A nanobody against a secreted gammaproteobacterial protein

The binder covers a patch of strands, loops and a short helix on its target, a secreted protein from Gammaproteobacteria. The surface is rich in aspartate and glutamate, interspersed with tyrosines and aliphatic side chains. All structures and outcomes here come from comparing predicted complexes, not from measurement.

Target sequence: MHKLFLLKSIAILLVFSPQSYAHFPLMNCYYEEANVTCQAGYSDGSSAIDYVVKMYDYEDNLIAKATTDKASKATFSHPNQDFYLIFDAGHESPVEVDIVEIKKR

Starting nanobody: EVQVVESGGGLVQPGGSLRLSCAASGFTLGSDDIRMGWYRQAPGNQHERVAIISTKGYTHYPDSVKGRFTISRDNAKNTGYLQMNSLKSEDTAVYYCATTRITGLKVLPKYWGQGTQVTVSS

Numbering is sequential along each chain and follows no antibody scheme. Each variant is made from, and compared with, the template: the best design so far.

1. The mutations p.Arg35Met and p.Leu105Tyr come together. In CDR1, Arg35 forms salt bridges with target Asp60 and Glu96 and rests against target Tyr84; in CDR3, Leu105 makes a backbone hydrogen bond to target Lys54. There is reason to expect much weaker binding. No reliable complex emerges. Losing a positive charge between two carboxylates is a plausible cause, though the mutations are not separated.

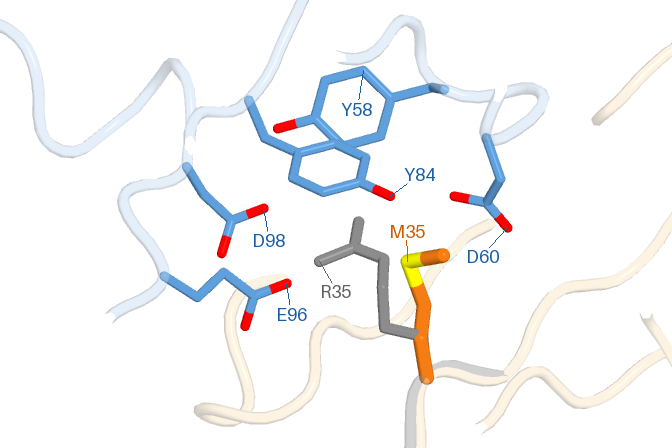
Overlay of p.Arg35Met on the template's pose, with the old side chain gray, the new one orange, and target Asp60, Tyr84 and Glu96 blue. The close-ups each come from a single predicted structure, whose polar contacts are dashed; only those that persist from model to model count as bonds in the text.

2. In CDR3, p.Gly104Asp replaces a glycine that grazes target Asp88 and Pro94. Introduced into this binder, it has essentially no effect on predicted binding. The aspartate finds no lasting partner, which may explain why its charge is tolerated. The template keeps glycine.

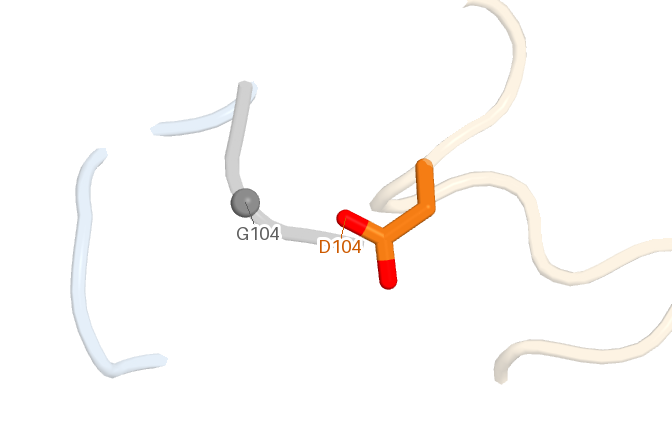
The site of p.Gly104Asp, with the template laid onto the variant's pose.

3. In CDR2, p.Tyr58Lys removes a ring lying against target Asp98, Val100 and Glu101. The computed verdict is improved binding, and this variant becomes the template. The lysine only brushes target Val100. Binder His60 leaves target Asp82 to hydrogen-bond with Asp98 and pack against Val100, while binder Ser54 loses its hydrogen bond to that same Asp98. The gain may reflect this rearrangement or added positive charge near an acidic patch.

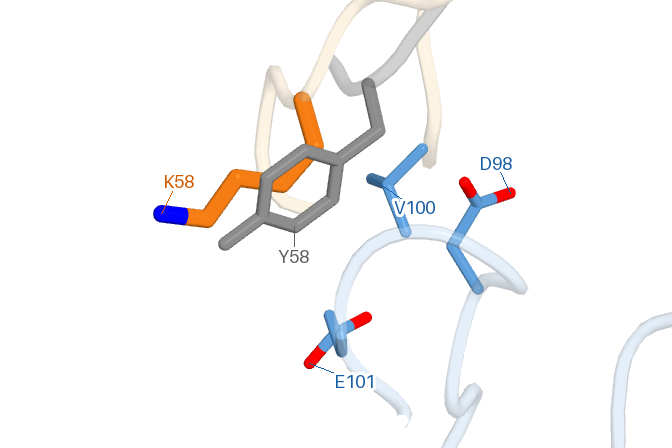
Binder p.Tyr58Lys beside target Asp98, Val100 and Glu101.

4. The CDR3 mutation p.Thr100Ile alters a threonine that touches and hydrogen-bonds to target Asp60. The variant is predicted to bind far more weakly than the template, and its placement is uncertain. Isoleucine keeps the branched shape but lacks the hydroxyl, probably leaving the carboxylate facing hydrocarbon.

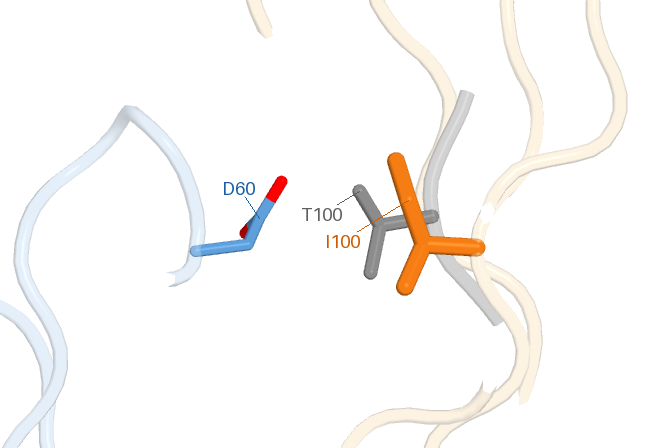
Binder p.Thr100Ile beside target Asp60.

5. Two CDR2 mutations are paired, p.Lys56Asn and p.His60Asp. Lys56 bonds to the target's Glu96 backbone and forms a salt bridge with its Glu101; His60 hydrogen-bonds to target Tyr58 and Asp98 and lies against Ile99 and Val100. The modelled interface binds much worse, with no dependable pose. Removing a cation while adding an anion probably suits this acidic surface poorly.

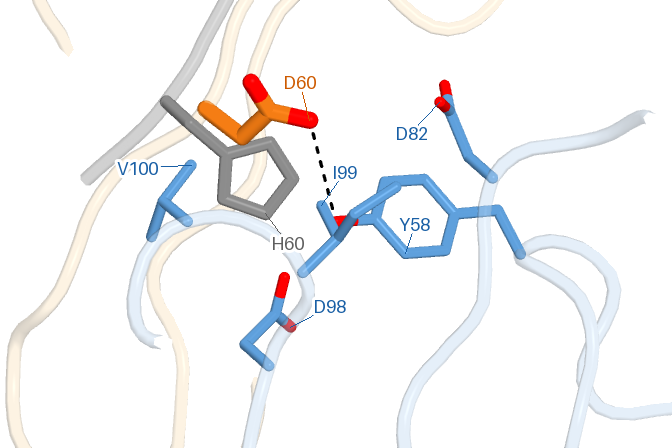
Binder p.His60Asp among target Tyr58, Asp82, Asp98, Ile99 and Val100.

6. In CDR3, p.Thr103Asn changes a residue in only glancing contact with target Pro94. With it in place, predicted binding falls sharply. The asparagine makes no persistent contact, and the contacts do not explain so large an effect.

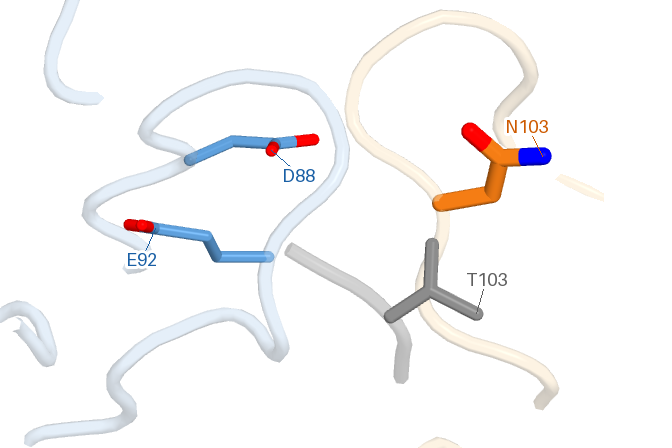
Binder p.Thr103Asn near target Asp88 and Glu92.

7. The mutation p.Gly104Pro restricts the backbone at a glycine that skims target Asp88, Ala89, Gly90, Glu92 and Pro94. There is reason to expect neither stronger nor weaker binding. Proline lightly meets target Asp88 and Pro94, suggesting that glycine's flexibility is dispensable here. The template is unchanged.

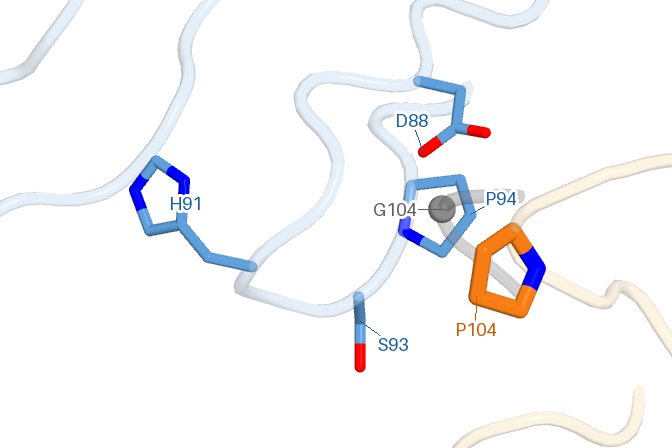
Binder p.Gly104Pro near target Asp88, His91, Ser93 and Pro94.

8. In CDR3, p.Val107Ala trims a side chain seated against target Tyr56 and Asp60. Introduced into this binder, it greatly impairs predicted binding. Alanine holds no stable contact, the nanobody shifts, and binder Thr55 stops packing against target Glu96. Valine's bulk may help set the orientation of this template.

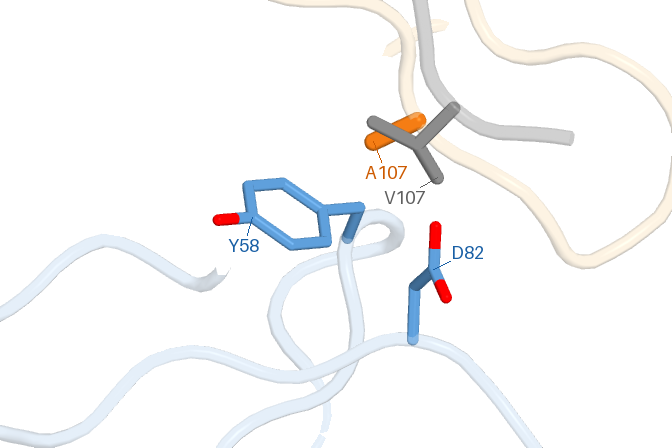
Binder p.Val107Ala with target Tyr58 and Asp82, the template laid onto the variant's pose.

9. This variant combines p.His60Lys and p.Ile102Glu. His60 engages target Tyr58, Asp98, Ile99 and Val100, while Ile102 in CDR3 covers target Ile86, Pro94 and Glu96. The computed verdict is greatly worsened binding, without a credible docked arrangement. Glutamate probably fits badly on a partly nonpolar patch beside another acid, and lysine may not reproduce the histidine ring's contacts. Either could be responsible.

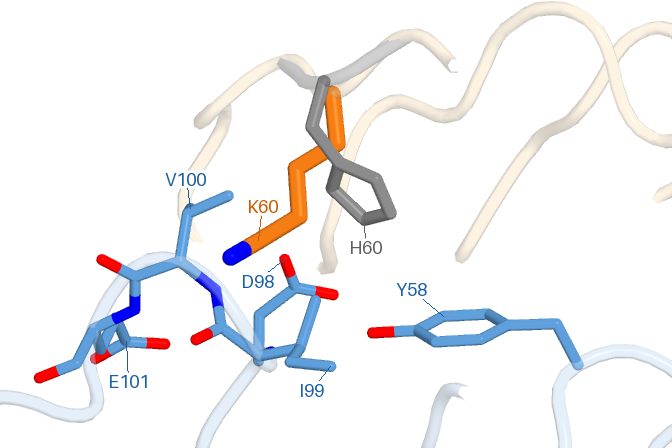
Overlay of p.His60Lys on the template's pose, near target Tyr58, Asp98 and Val100.

10. In CDR2, p.Ile52Trp and p.Ser54His enlarge residues that sit against target Tyr58 and Asp98, respectively. The variant is expected to bind much more weakly than the template. Its position on the target is unresolved, perhaps because the rings crowd a closely fitted region.

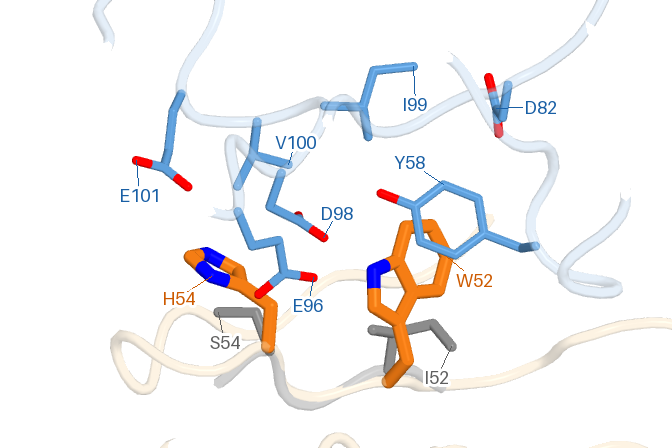
Overlay of p.Ile52Trp and p.Ser54His on the template's pose, near target Tyr58, Glu96 and Asp98.

11. The mutation p.Gly104Asp returns, now in the template carrying Lys58, where the glycine skims the target loop from Asp88 to Pro94. The modelled interface binds worse. The aspartate grazes target Asp88, binder His60 loses its hydrogen bond to target Asp98, and binder Val107 gains contact with target Tyr84. Repulsion from Asp88 may contribute; in variant 2, where the mutation is neutral, the aspartate has no steady contact with it.

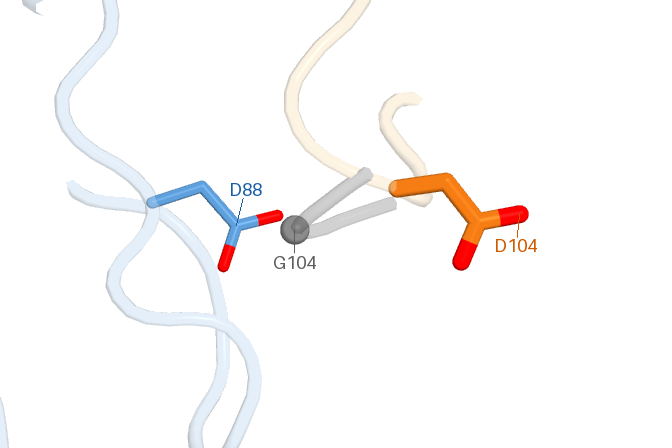
Binder p.Gly104Asp beside target Asp88, the template laid onto the variant's pose.

12. The neighbouring mutations p.Gly104Gln and p.Leu105Phe replace that same glycine and a leucine now in faint contact with target Lys54, Asp88 and Gly90. With both in place, predicted binding stays level, and neither is kept. Glutamine brushes target Asp88, Gly90, His91 and Pro94, and phenylalanine makes a backbone hydrogen bond to target Lys54. This edge apparently has room for larger neutral residues.

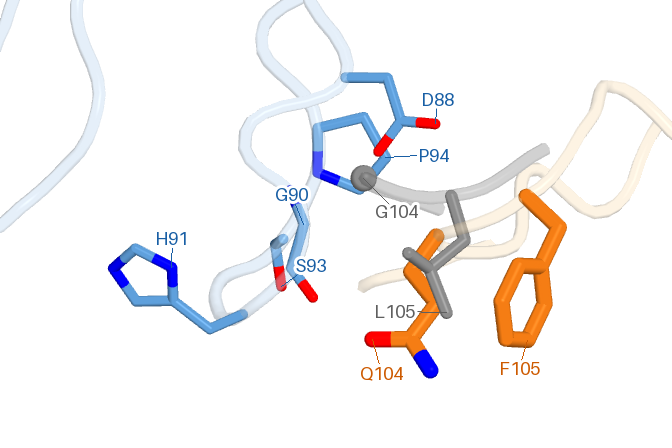
Binder p.Gly104Gln and p.Leu105Phe near target Asp88, Gly90, His91 and Pro94.

13. Here p.Asp32Ser accompanies p.Lys56Asn. Asp32 in CDR1 just reaches target Ser93, whereas Lys56 holds target Glu101 and the Glu96 backbone. There is reason to expect far weaker binding. No trustworthy pose results. Loss of the lysine's bonds is the likelier cause, consistent with variant 5, though neither variant isolates it.

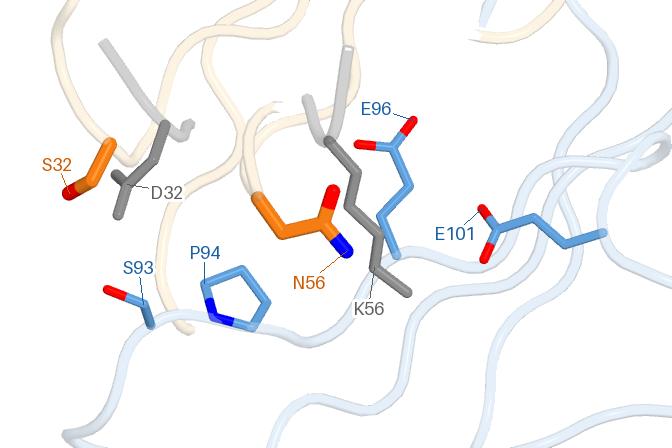
Binder p.Lys56Asn and p.Asp32Ser with target Ser93, Pro94, Glu96 and Glu101.

14. The mutation p.Arg35Tyr replaces the arginine that bridges target Asp60 and Glu96 and both touches and hydrogen-bonds to target Tyr84. Introduced alone, it severely impairs predicted binding, leaving no well-defined complex. Tyrosine can pack and donate a hydrogen bond, so the missing property is probably arginine's charge or its flexible reach.

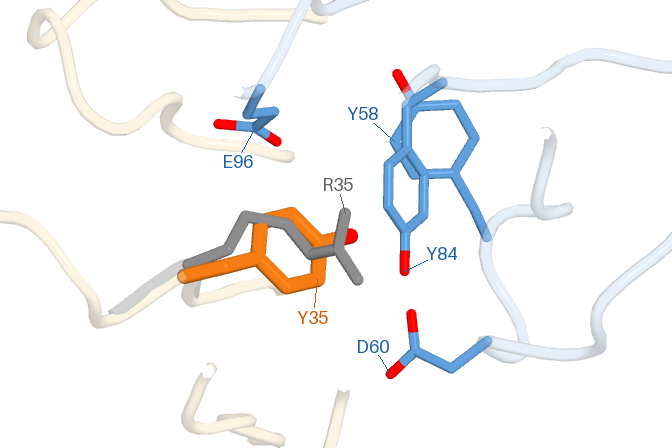
Overlay of p.Arg35Tyr on the template's pose, among target Tyr58, Asp60, Tyr84 and Glu96.

15. In CDR2, p.Ser54Val changes the small residue nestled against target Asp98. The computed verdict is much worse binding, and the nanobody cannot be placed with confidence. A branched, nonpolar group may crowd the carboxylate and shield it from water. Limited space would also fit the histidine in variant 10.

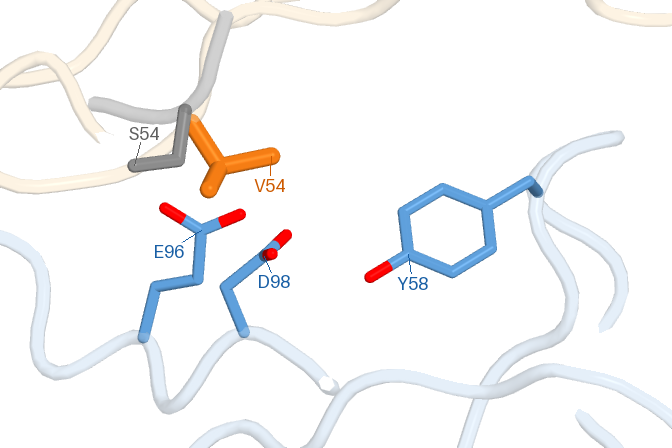
Overlay of p.Ser54Val on the template's pose, near target Tyr58, Glu96 and Asp98.

16. This variant carries p.Thr28Ser and p.Leu105Glu. Thr28 in CDR1 has no regular partner, and Leu105 lightly meets target Lys54, Asp88 and Gly90. Binding is expected to be weaker than the template's. The serine remains unengaged, while the glutamate makes backbone hydrogen bonds to target Lys54 and Asp88. Its charge near Asp88 may outweigh those bonds, although an effect of the serine is not excluded.

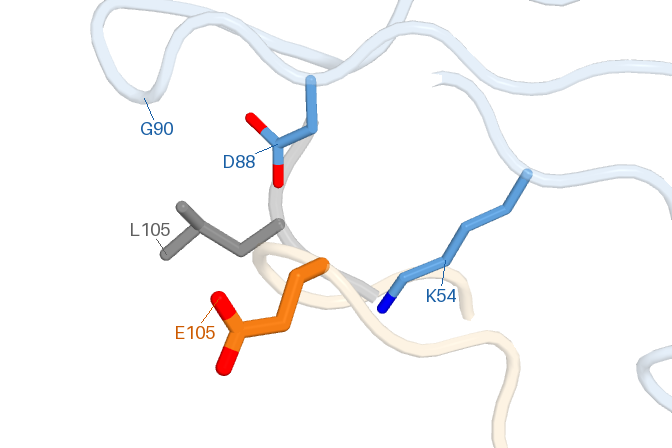
Binder p.Leu105Glu near target Lys54, Asp88 and Gly90.

17. The pair p.Lys56Gly and p.His60Asp replaces the lysine bonded to target Glu96 and Glu101 and the histidine set against target Tyr58 and Asp98 through Val100. The modelled interface binds far worse and has no convincing pose. As in variant 5, the shift toward negative charge is a likely cause, with each mutation's share unknown.

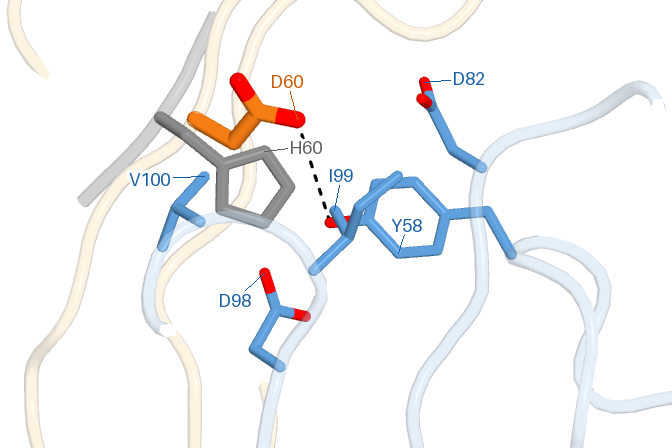
Binder p.His60Asp with target Tyr58, Asp82, Asp98, Ile99 and Val100.

18. In CDR3, p.Gly104Asn joins p.Lys110Arg. The glycine skims the target's Asp88 to Pro94 loop; the lysine lies against target Glu59 and Asp60, forming a salt bridge with the latter. With both in place, predicted binding rises greatly, and both are kept. Asn104 packs against target Asp88 and Pro94, hydrogen-bonds to the target's Gly90 backbone, and bonds through its own backbone to target Lys54. Arg110 forms salt bridges with both Glu59 and Asp60 and bonds to the Glu59 backbone. Binder Leu108 takes over from Val107 against target Tyr56. Firmer anchoring at two points along CDR3 probably explains the gain, which cannot be assigned to either mutation alone.

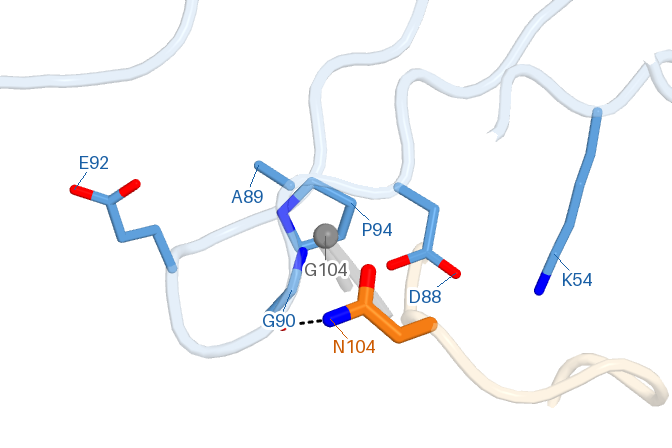
Binder p.Gly104Asn with target Lys54, Asp88, Gly90 and Pro94, the preceding template laid onto the variant's pose.

Variant 18 ranks best overall. It carries p.Tyr58Lys, p.Gly104Asn and p.Lys110Arg, has a confidently modelled interface, and is predicted to bind far better than the starting nanobody.

Final nanobody: EVQVVESGGGLVQPGGSLRLSCAASGFTLGSDDIRMGWYRQAPGNQHERVAIISTKGKTHYPDSVKGRFTISRDNAKNTGYLQMNSLKSEDTAVYYCATTRITNLKVLPRYWGQGTQVTVSS

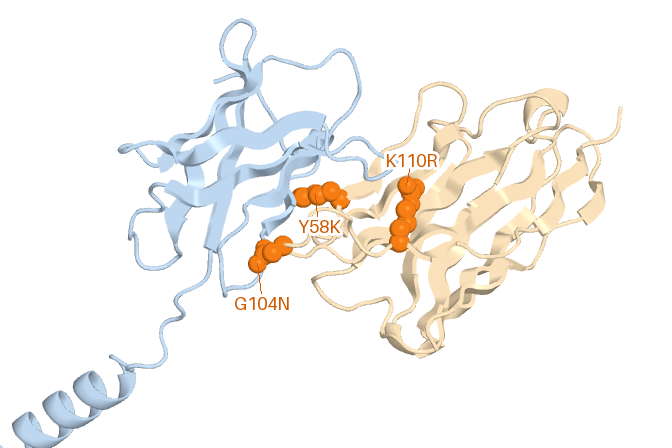
The final complex, with the target pale blue, the binder pale orange and the side chains that differ from the start as orange spheres.

The predictions favor a binder that meets this target's acids with well-placed positive charges. In the final complex, binder Arg35 pairs with target Glu96 and Asp98, binder Lys56 with target Glu101, binder Arg110 with target Glu59 and Asp60, and framework Arg49 with target Asp82. Lysine is also preferred to tyrosine at binder position 58. Close to the carboxylates, small polar side chains are favored, as at binder Ser54 and Thr100, while binder His60 supplies both hydrogen bonds and packing.

Nonpolar side chains suit the target's rings and aliphatic patches: binder Ile52 on target Tyr58, binder Ile102 on target Ile86 and Pro94, and binder Leu108 on target Tyr56, Tyr84 and Ile86. Binder position 104 accepts several neutral residues, with asparagine in the best combination. The predictions favor keeping binder Thr103 and Val107, despite their lack of prominent final contacts. They disfavor removing the anchoring cations, adding bulk at binder positions 52 and 54, and bringing new acids against this already acidic surface.